# Reading a helical minibinder, substitution by substitution

The target, a PhoU domain-containing protein from Rhodococcus: MRLNFQEQLDELTDRLASMCHLAEQAIEAATDALTQADLPTAEKVFDLNEQIEALRGPCEEQAMALLALQAPVARDLRQVVTGVHLVTDLSRMGGLAQHVAESVRRRHAAHVAAEDTQPLLARMGRTAGELARLAEQVLRTHDPRTPDMVQELMFGHRWGLVL

The starting design, an 80-residue minibinder: MSNSELKAKIIAAFKEAEDDFEEAAEIIDDDVDDDDDDDDDDDDDDDDKQLLHLLLLLFSELLIEIVMLLLQFFFQDPDQ

Here is the predicted structure of the unmutated complex.
Amino acid sequence: MRLNFQEQLDELTDRLASMCHLAEQAIEAATDALTQADLPTAEKVFDLNEQIEALRGPCEEQAMALLALQAPVARDLRQVVTGVHLVTDLSRMGGLAQHVAESVRRRHAAHVAAEDTQPLLARMGRTAGELARLAEQVLRTHDPRTPDMVQELMFGHRWGLVL
Amino acid sequence: MSNSELKAKIIAAFKEAEDDFEEAAEIIDDDVDDDDDDDDDDDDDDDDKQLLHLLLLLFSELLIEIVMLLLQFFFQDPDQ
Repeated sequence: MRLNFQEQLDELTDRLASMCHLAEQAIEAATDALTQADLPTAEKVFDLNEQIEALRGPCEEQAMALLALQAPVARDLRQVVTGVHLVTDLSRMGGLAQHVAESVRRRHAAHVAAEDTQPLLARMGRTAGELARLAEQVLRTHDPRTPDMVQELMFGHRWGLVL
Repeated sequence: MSNSELKAKIIAAFKEAEDDFEEAAEIIDDDVDDDDDDDDDDDDDDDDKQLLHLLLLLFSELLIEIVMLLLQFFFQDPDQ
């Protein structure tokens, strides 16, 4: 069955939101494993990253199909291209979380980080997880036909810290 | 959650991440040992620095790319 562009874009966006959710879980598990020196928690990260990677190919194929079969232009093209970038970014976030978990596995029974740096690393990991959770909320609740969101973006675009 | 609340939470989380990144960068700068070659016995001390570098890389890529994702999804310029 062939879906129209908006229905296919909604499917891609839902898959991207699922990748975001998995990335948040992977970062949170990696942070917990790091702070608790806990091998079973570190091994959850490997499983979560496998799930992220399982979504990457279908997302890429769906984005390519949108580009090839629907010939989007202007705003629609930007949405699909943004989806392609998100797939890559989310896969890299999962891979980075896995690197943290690999360090925990190498040092099992001992903490990876020195005692005085542990609180900073824990805060960094929790903040990264919160950003991933917020990105998921954006993907699941964003409606591009909502006019006020365009004004909010223009305000955020002028914030020099983000660009 | 309203769009205004979501935006405010994103900005707050970004500022927290930036503060944490600056604190981590100060710790790395205080490690003045620029051991270039050698030697070092790739020991446990280096694992702490590697982990901090991995988290800094995670923060840098996560921070930039999440903000870019949010801006691109919310910014719908019909002409560009």

The binder lays two helices against a largely helical site. There, the target offers nonpolar residues such as L86, M93, M124, L131 and L134, along with charged ones such as D89, R107, R123 and E130. Every structure and outcome here comes from prediction, with no binding measured.

1. Q: How does I66L alter the way the binder recognises the target? A: Predicted recognition is about the same. The pose shifts, and this second-helix position trades packing against target M93 for target A135. Either nonpolar side chain seems acceptable, and the starting design stays.

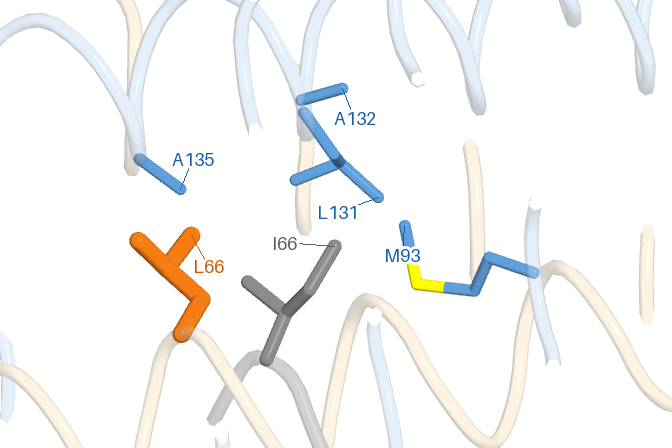
I66L near target M93, L131, A132 and A135, with the old side chain gray, the new one orange and target residues blue. Only one of the repeated predictions is pictured each time, with dashes for its possible hydrogen bonds; the text counts only contacts that most of the models share.

2. Q: Would you expect D48W to help this binder engage the target? A: No, it should hinder engagement, according to the model. D48, in the second helix, only grazes target V112, A113 and A114. With tryptophan there is no reliable pose, perhaps because the bulky ring fits poorly at this edge.

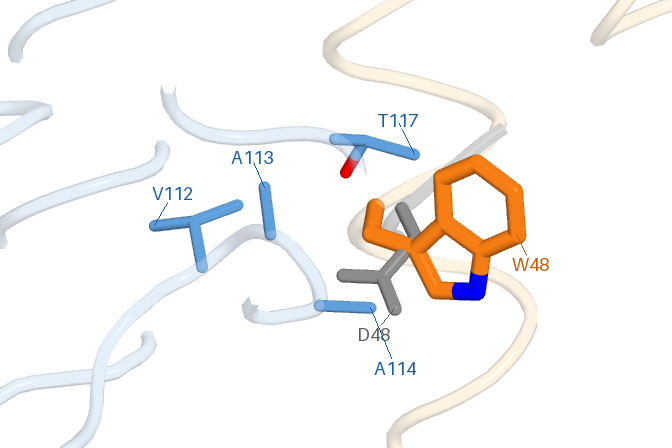
D48W beside target V112, A113, A114 and T117.

3. Q: Up, down, or flat: binding after I10E? A: Down, in the prediction. First-helix I10 rests against target L134, and the variant cannot be placed with confidence. Pressing a charge against a leucine is probably costly.

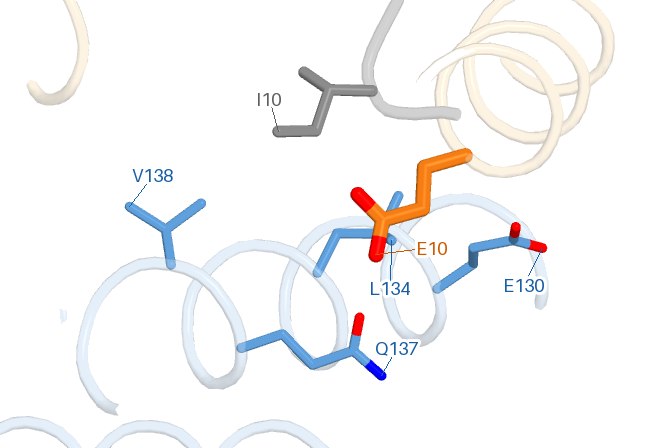
I10E, overlaid on the earlier pose, with target E130, L134, Q137 and V138.

4. Q: What does E16P do to recognition? A: Predicted recognition worsens. The substitution removes a negative charge close to target E130, yet no dependable pose emerges. Proline lacks the backbone hydrogen-bond donor a helix needs, so it likely disrupts the first helix.

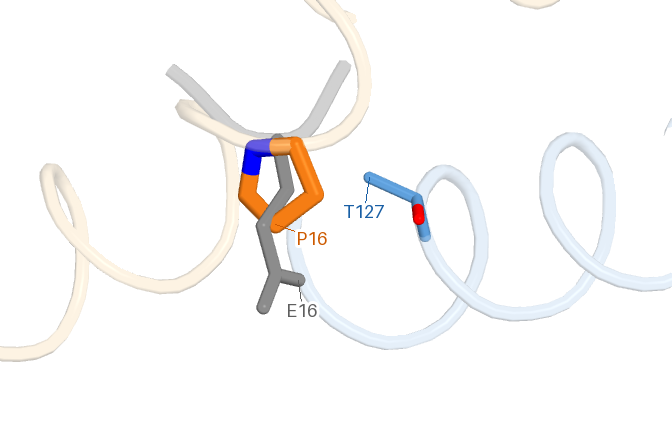
E16P, overlaid on the earlier pose, with target T127.

5. Q: Should M1H help the binder engage? A: No, modelled engagement seems unaffected. At the binder's tip, methionine brushes target Q137 and histidine finds no lasting contact, so there seems little to lose.

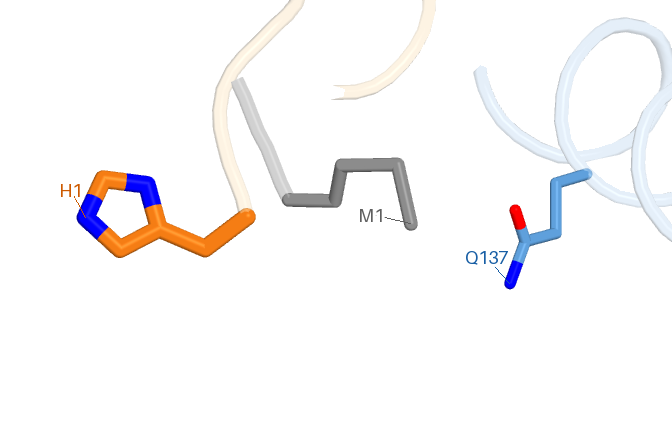
M1H near target Q137.

6. Q: Up, down, or flat: binding after D44E? A: Flat, as computed. D44, in the second helix, packs and forms a salt bridge with target R107, while the longer glutamate scarcely touches it. That bridge appears dispensable.

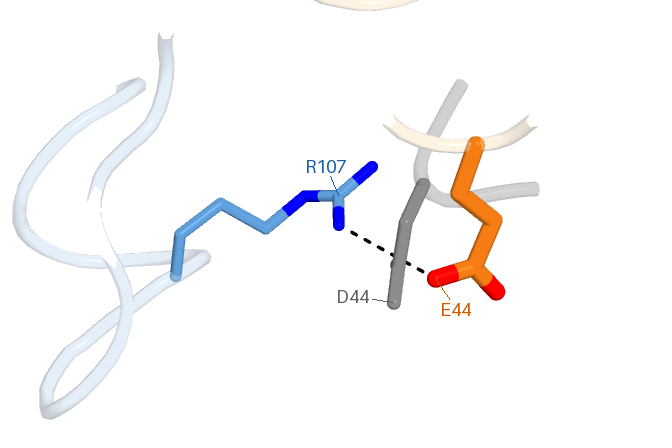
D44E beside target R107.

7. Q: How does E65Q alter recognition? A: Predicted recognition is unchanged. Second-helix E65 lies against target D89, acid beside acid. Glutamine removes the like-charge pairing but also most of the contact, and the starting design remains the best design so far.

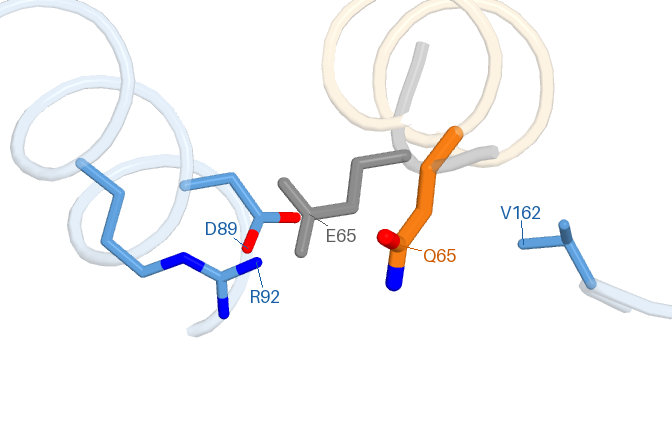
E65Q with target D89, R92 and V162.

8. Q: Would you expect F73E to help? A: Yes, the model says it should. Near the end of the second helix, F73 packs against target T82, L86 and L139, whereas glutamate only skims target R78. The pose shifts, bringing binder I11, K15 and D47 against target E152, H157 and R107, respectively. The local contacts do not explain the gain, which may come from this repositioning. F73E is carried forward.

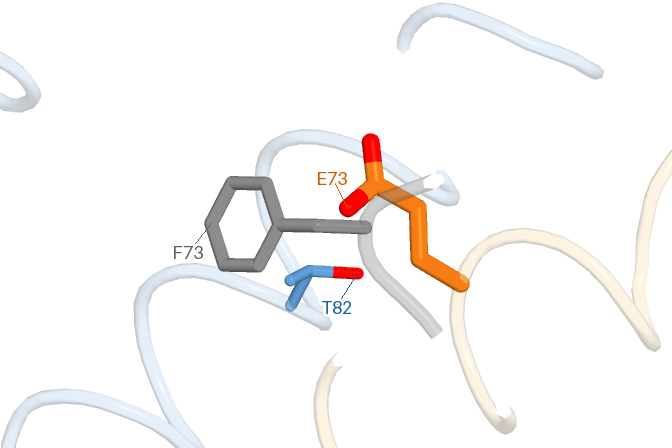
F73E near target T82, with the old binder overlaid on the new pose.

9. Q: Up, down, or flat: binding after D48E? A: Predicted binding is flat. Aspartate now rests on target A114. Glutamate packs against target A113 and T117 and hydrogen-bonds to T117 and the A114 backbone, but binder K15 and F21 lose contacts elsewhere, possibly offsetting this. D48 stays.

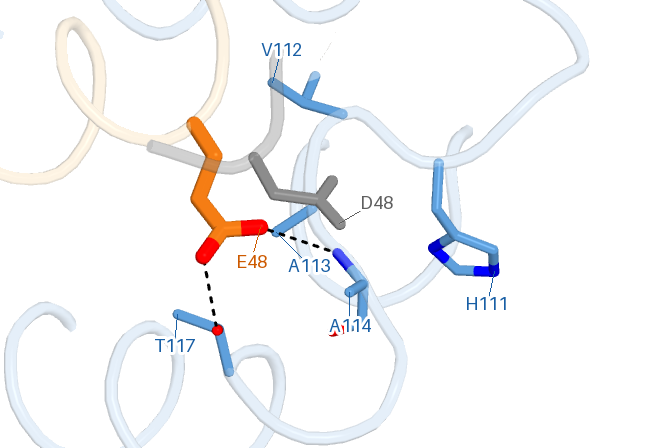
D48E with target H111, V112, A113, A114 and T117.

10. Q: How does L55N alter recognition of the target? A: Predicted recognition improves greatly. L55, in the second helix, packs against target L121 and M124. Asparagine keeps L121, reaches target L34 and hydrogen-bonds to target S103. The pose shifts too, bringing binder L52 onto target Q118 and binder L56 onto target L120. The small amide may set the helix's position through a bond that leucine's side chain cannot make. The best design so far now carries F73E+L55N.

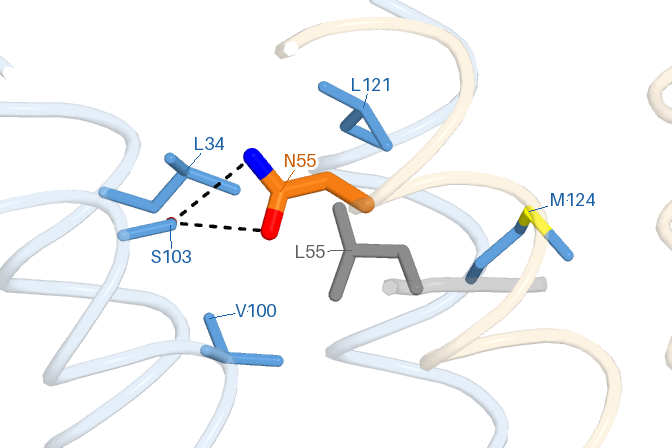
L55N among target L34, V100, S103, L121 and M124.

11. Q: Should E65K help this binder engage? A: No, engagement seems unaffected in the model. In the current pose, E65 sits by target D89 but also forms a salt bridge with target R92. Lysine bridges to D89 instead, apparently an even trade.

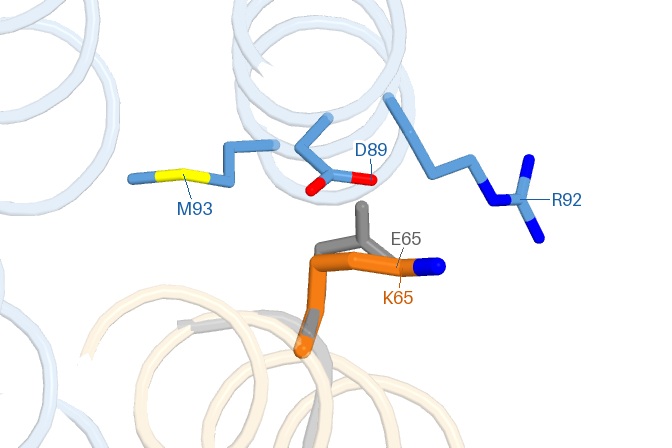
E65K with target D89, R92 and M93.

12. Q: Up, down, or flat: binding after L56Y? A: Down, by prediction. Both side chains lie against target L120 and L121, but with tyrosine, binder L52 on the same helix loses its packing on L121. The larger ring may crowd this patch, though the contacts are only a weak clue.

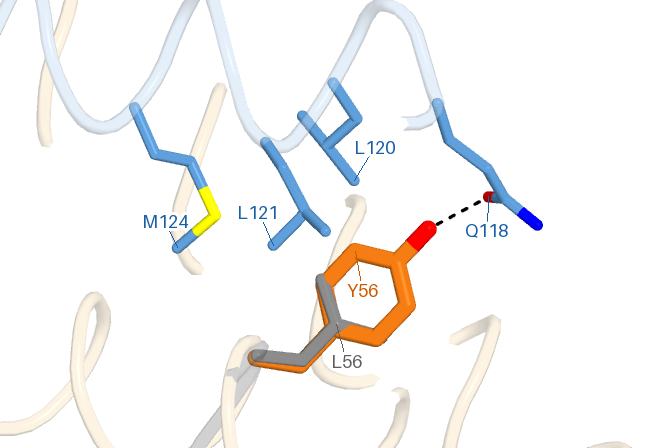
L56Y with target Q118, L120, L121 and M124.

13. Q: What does L69Y do to recognition? A: Predicted recognition worsens sharply. Second-helix L69 packs against target L86 and L90, and tyrosine keeps only L86. Distant contacts also go, including binder D20 with target L120 and binder L52 with target Q118. A large, polar-tipped ring probably fits badly here and disturbs how the whole binder sits.

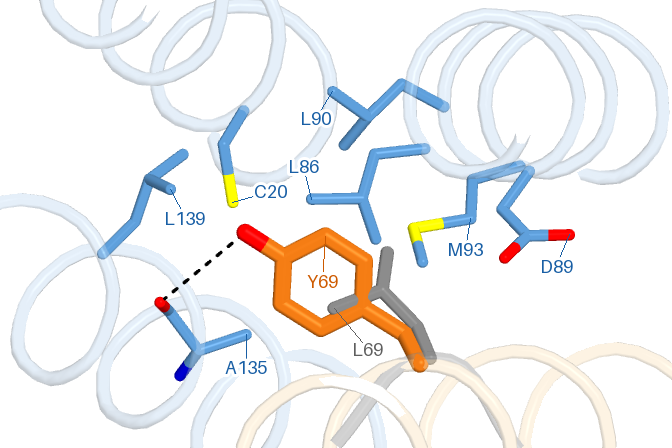
L69Y among target C20, L86, D89, L90, M93, A135 and L139.

14. Q: Would you expect K9R to help engagement? A: No, computed engagement stays about level. First-helix K9 packs on target L134, near the like charge of target R133. Arginine keeps the packing and forms a salt bridge with target E130, though binder L6 loses target Q137. K9 stays.

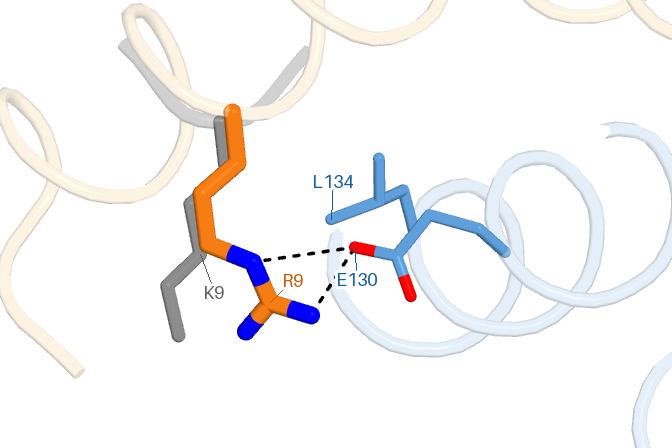
K9R with target E130 and L134.

15. Q: Up, down, or flat: binding after E16K? A: Flat, says the model. E16 now makes only glancing contact with target T127, and lysine adds a salt bridge to target E130. Such a pair may be worth little if water competes for both charges.

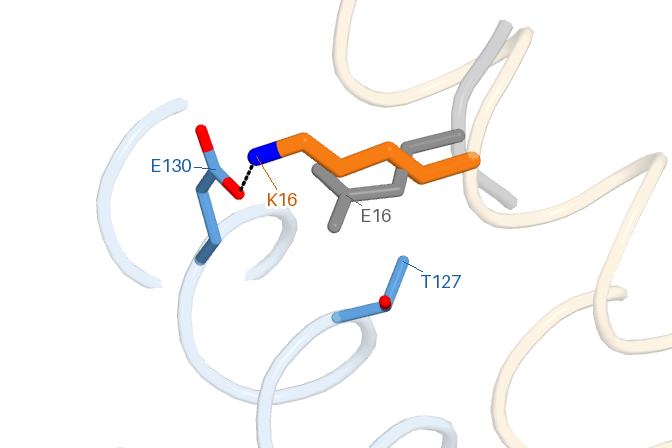
E16K with target T127 and E130.

16. Q: How does Q72K alter recognition? A: Predicted recognition is unchanged. Late in the second helix, Q72 hardly touches target H85 and D89. Lysine forms a salt bridge with D89, again to no clear benefit.

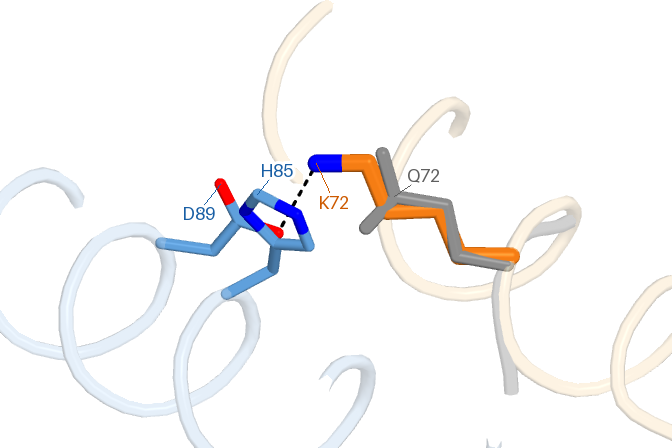
Q72K with target H85 and D89.

17. Q: Should I11R help the binder engage? A: No, predicted engagement seems unaffected. First-helix I11 packs against target M149, E152 and L153. Arginine gives up M149 but adds a salt bridge to E152, and its long stem plausibly supplies enough of the packing. I11 stays.

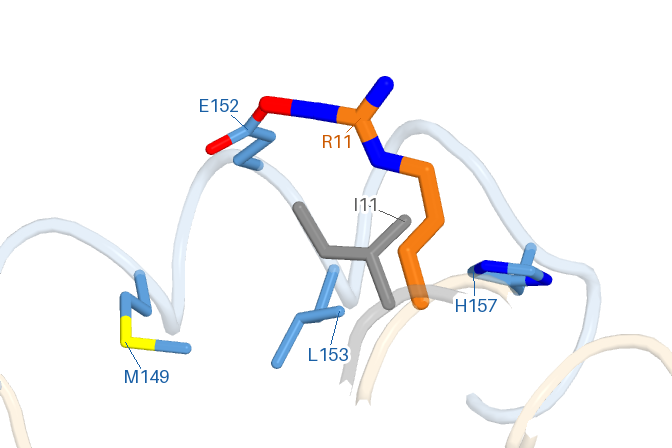
I11R with target M149, E152, L153 and H157.

18. Q: Up, down, or flat: binding after E65Q, this time on top of F73E+L55N? A: Flat in the prediction. Glutamine still packs on target R92, but loses both the salt bridge to it and the unfavorable pairing with target D89. The two changes may cancel.

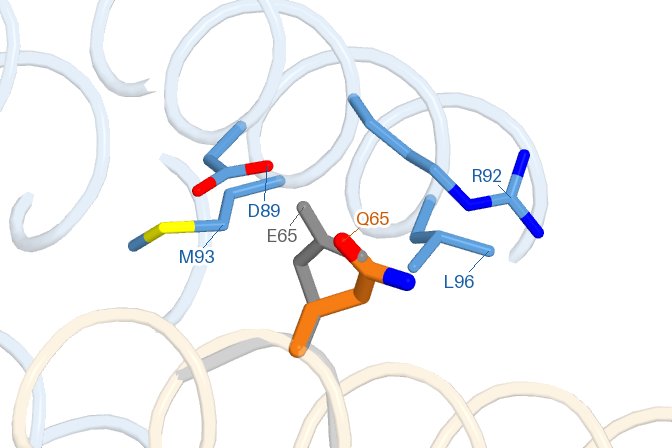
E65Q with target D89, R92, M93 and L96.

The best design overall carries F73E+L55N. It has a confidently modelled interface and is predicted to bind far better than the start: MSNSELKAKIIAAFKEAEDDFEEAAEIIDDDVDDDDDDDDDDDDDDDDKQLLHLNLLLFSELLIEIVMLLLQEFFQDPDQ

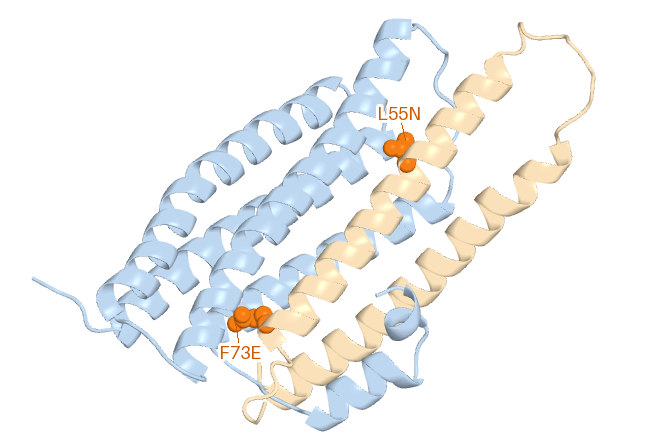
The final complex, with the target pale blue, the binder pale orange and side chains that differ from the start as orange spheres.

What does this target want? The predictions favor nonpolar packing along both binder helices. Keep I10 against target L134, L56 against target L120 and L121, and L69 against target L86 and L90. Binder F14, F59, L62 and I66 also pack extensively in the final model, though only I66 was varied, tolerating leucine in the starting design.

The predictions also favor two polar residues. Asparagine at binder position 55 hydrogen-bonds to target S103 and brings the largest gain. Glutamate is preferred to phenylalanine at 73, ending up against target L86, V138 and L139, for reasons the contacts leave unclear.

Charge is more negotiable: new salt bridges from binder positions 9, 11, 16, 65 and 72 bring no clear predicted gain. The models argue for avoiding glutamate at 10, proline at 16, tryptophan at 48, and tyrosine at 56 or, especially, 69.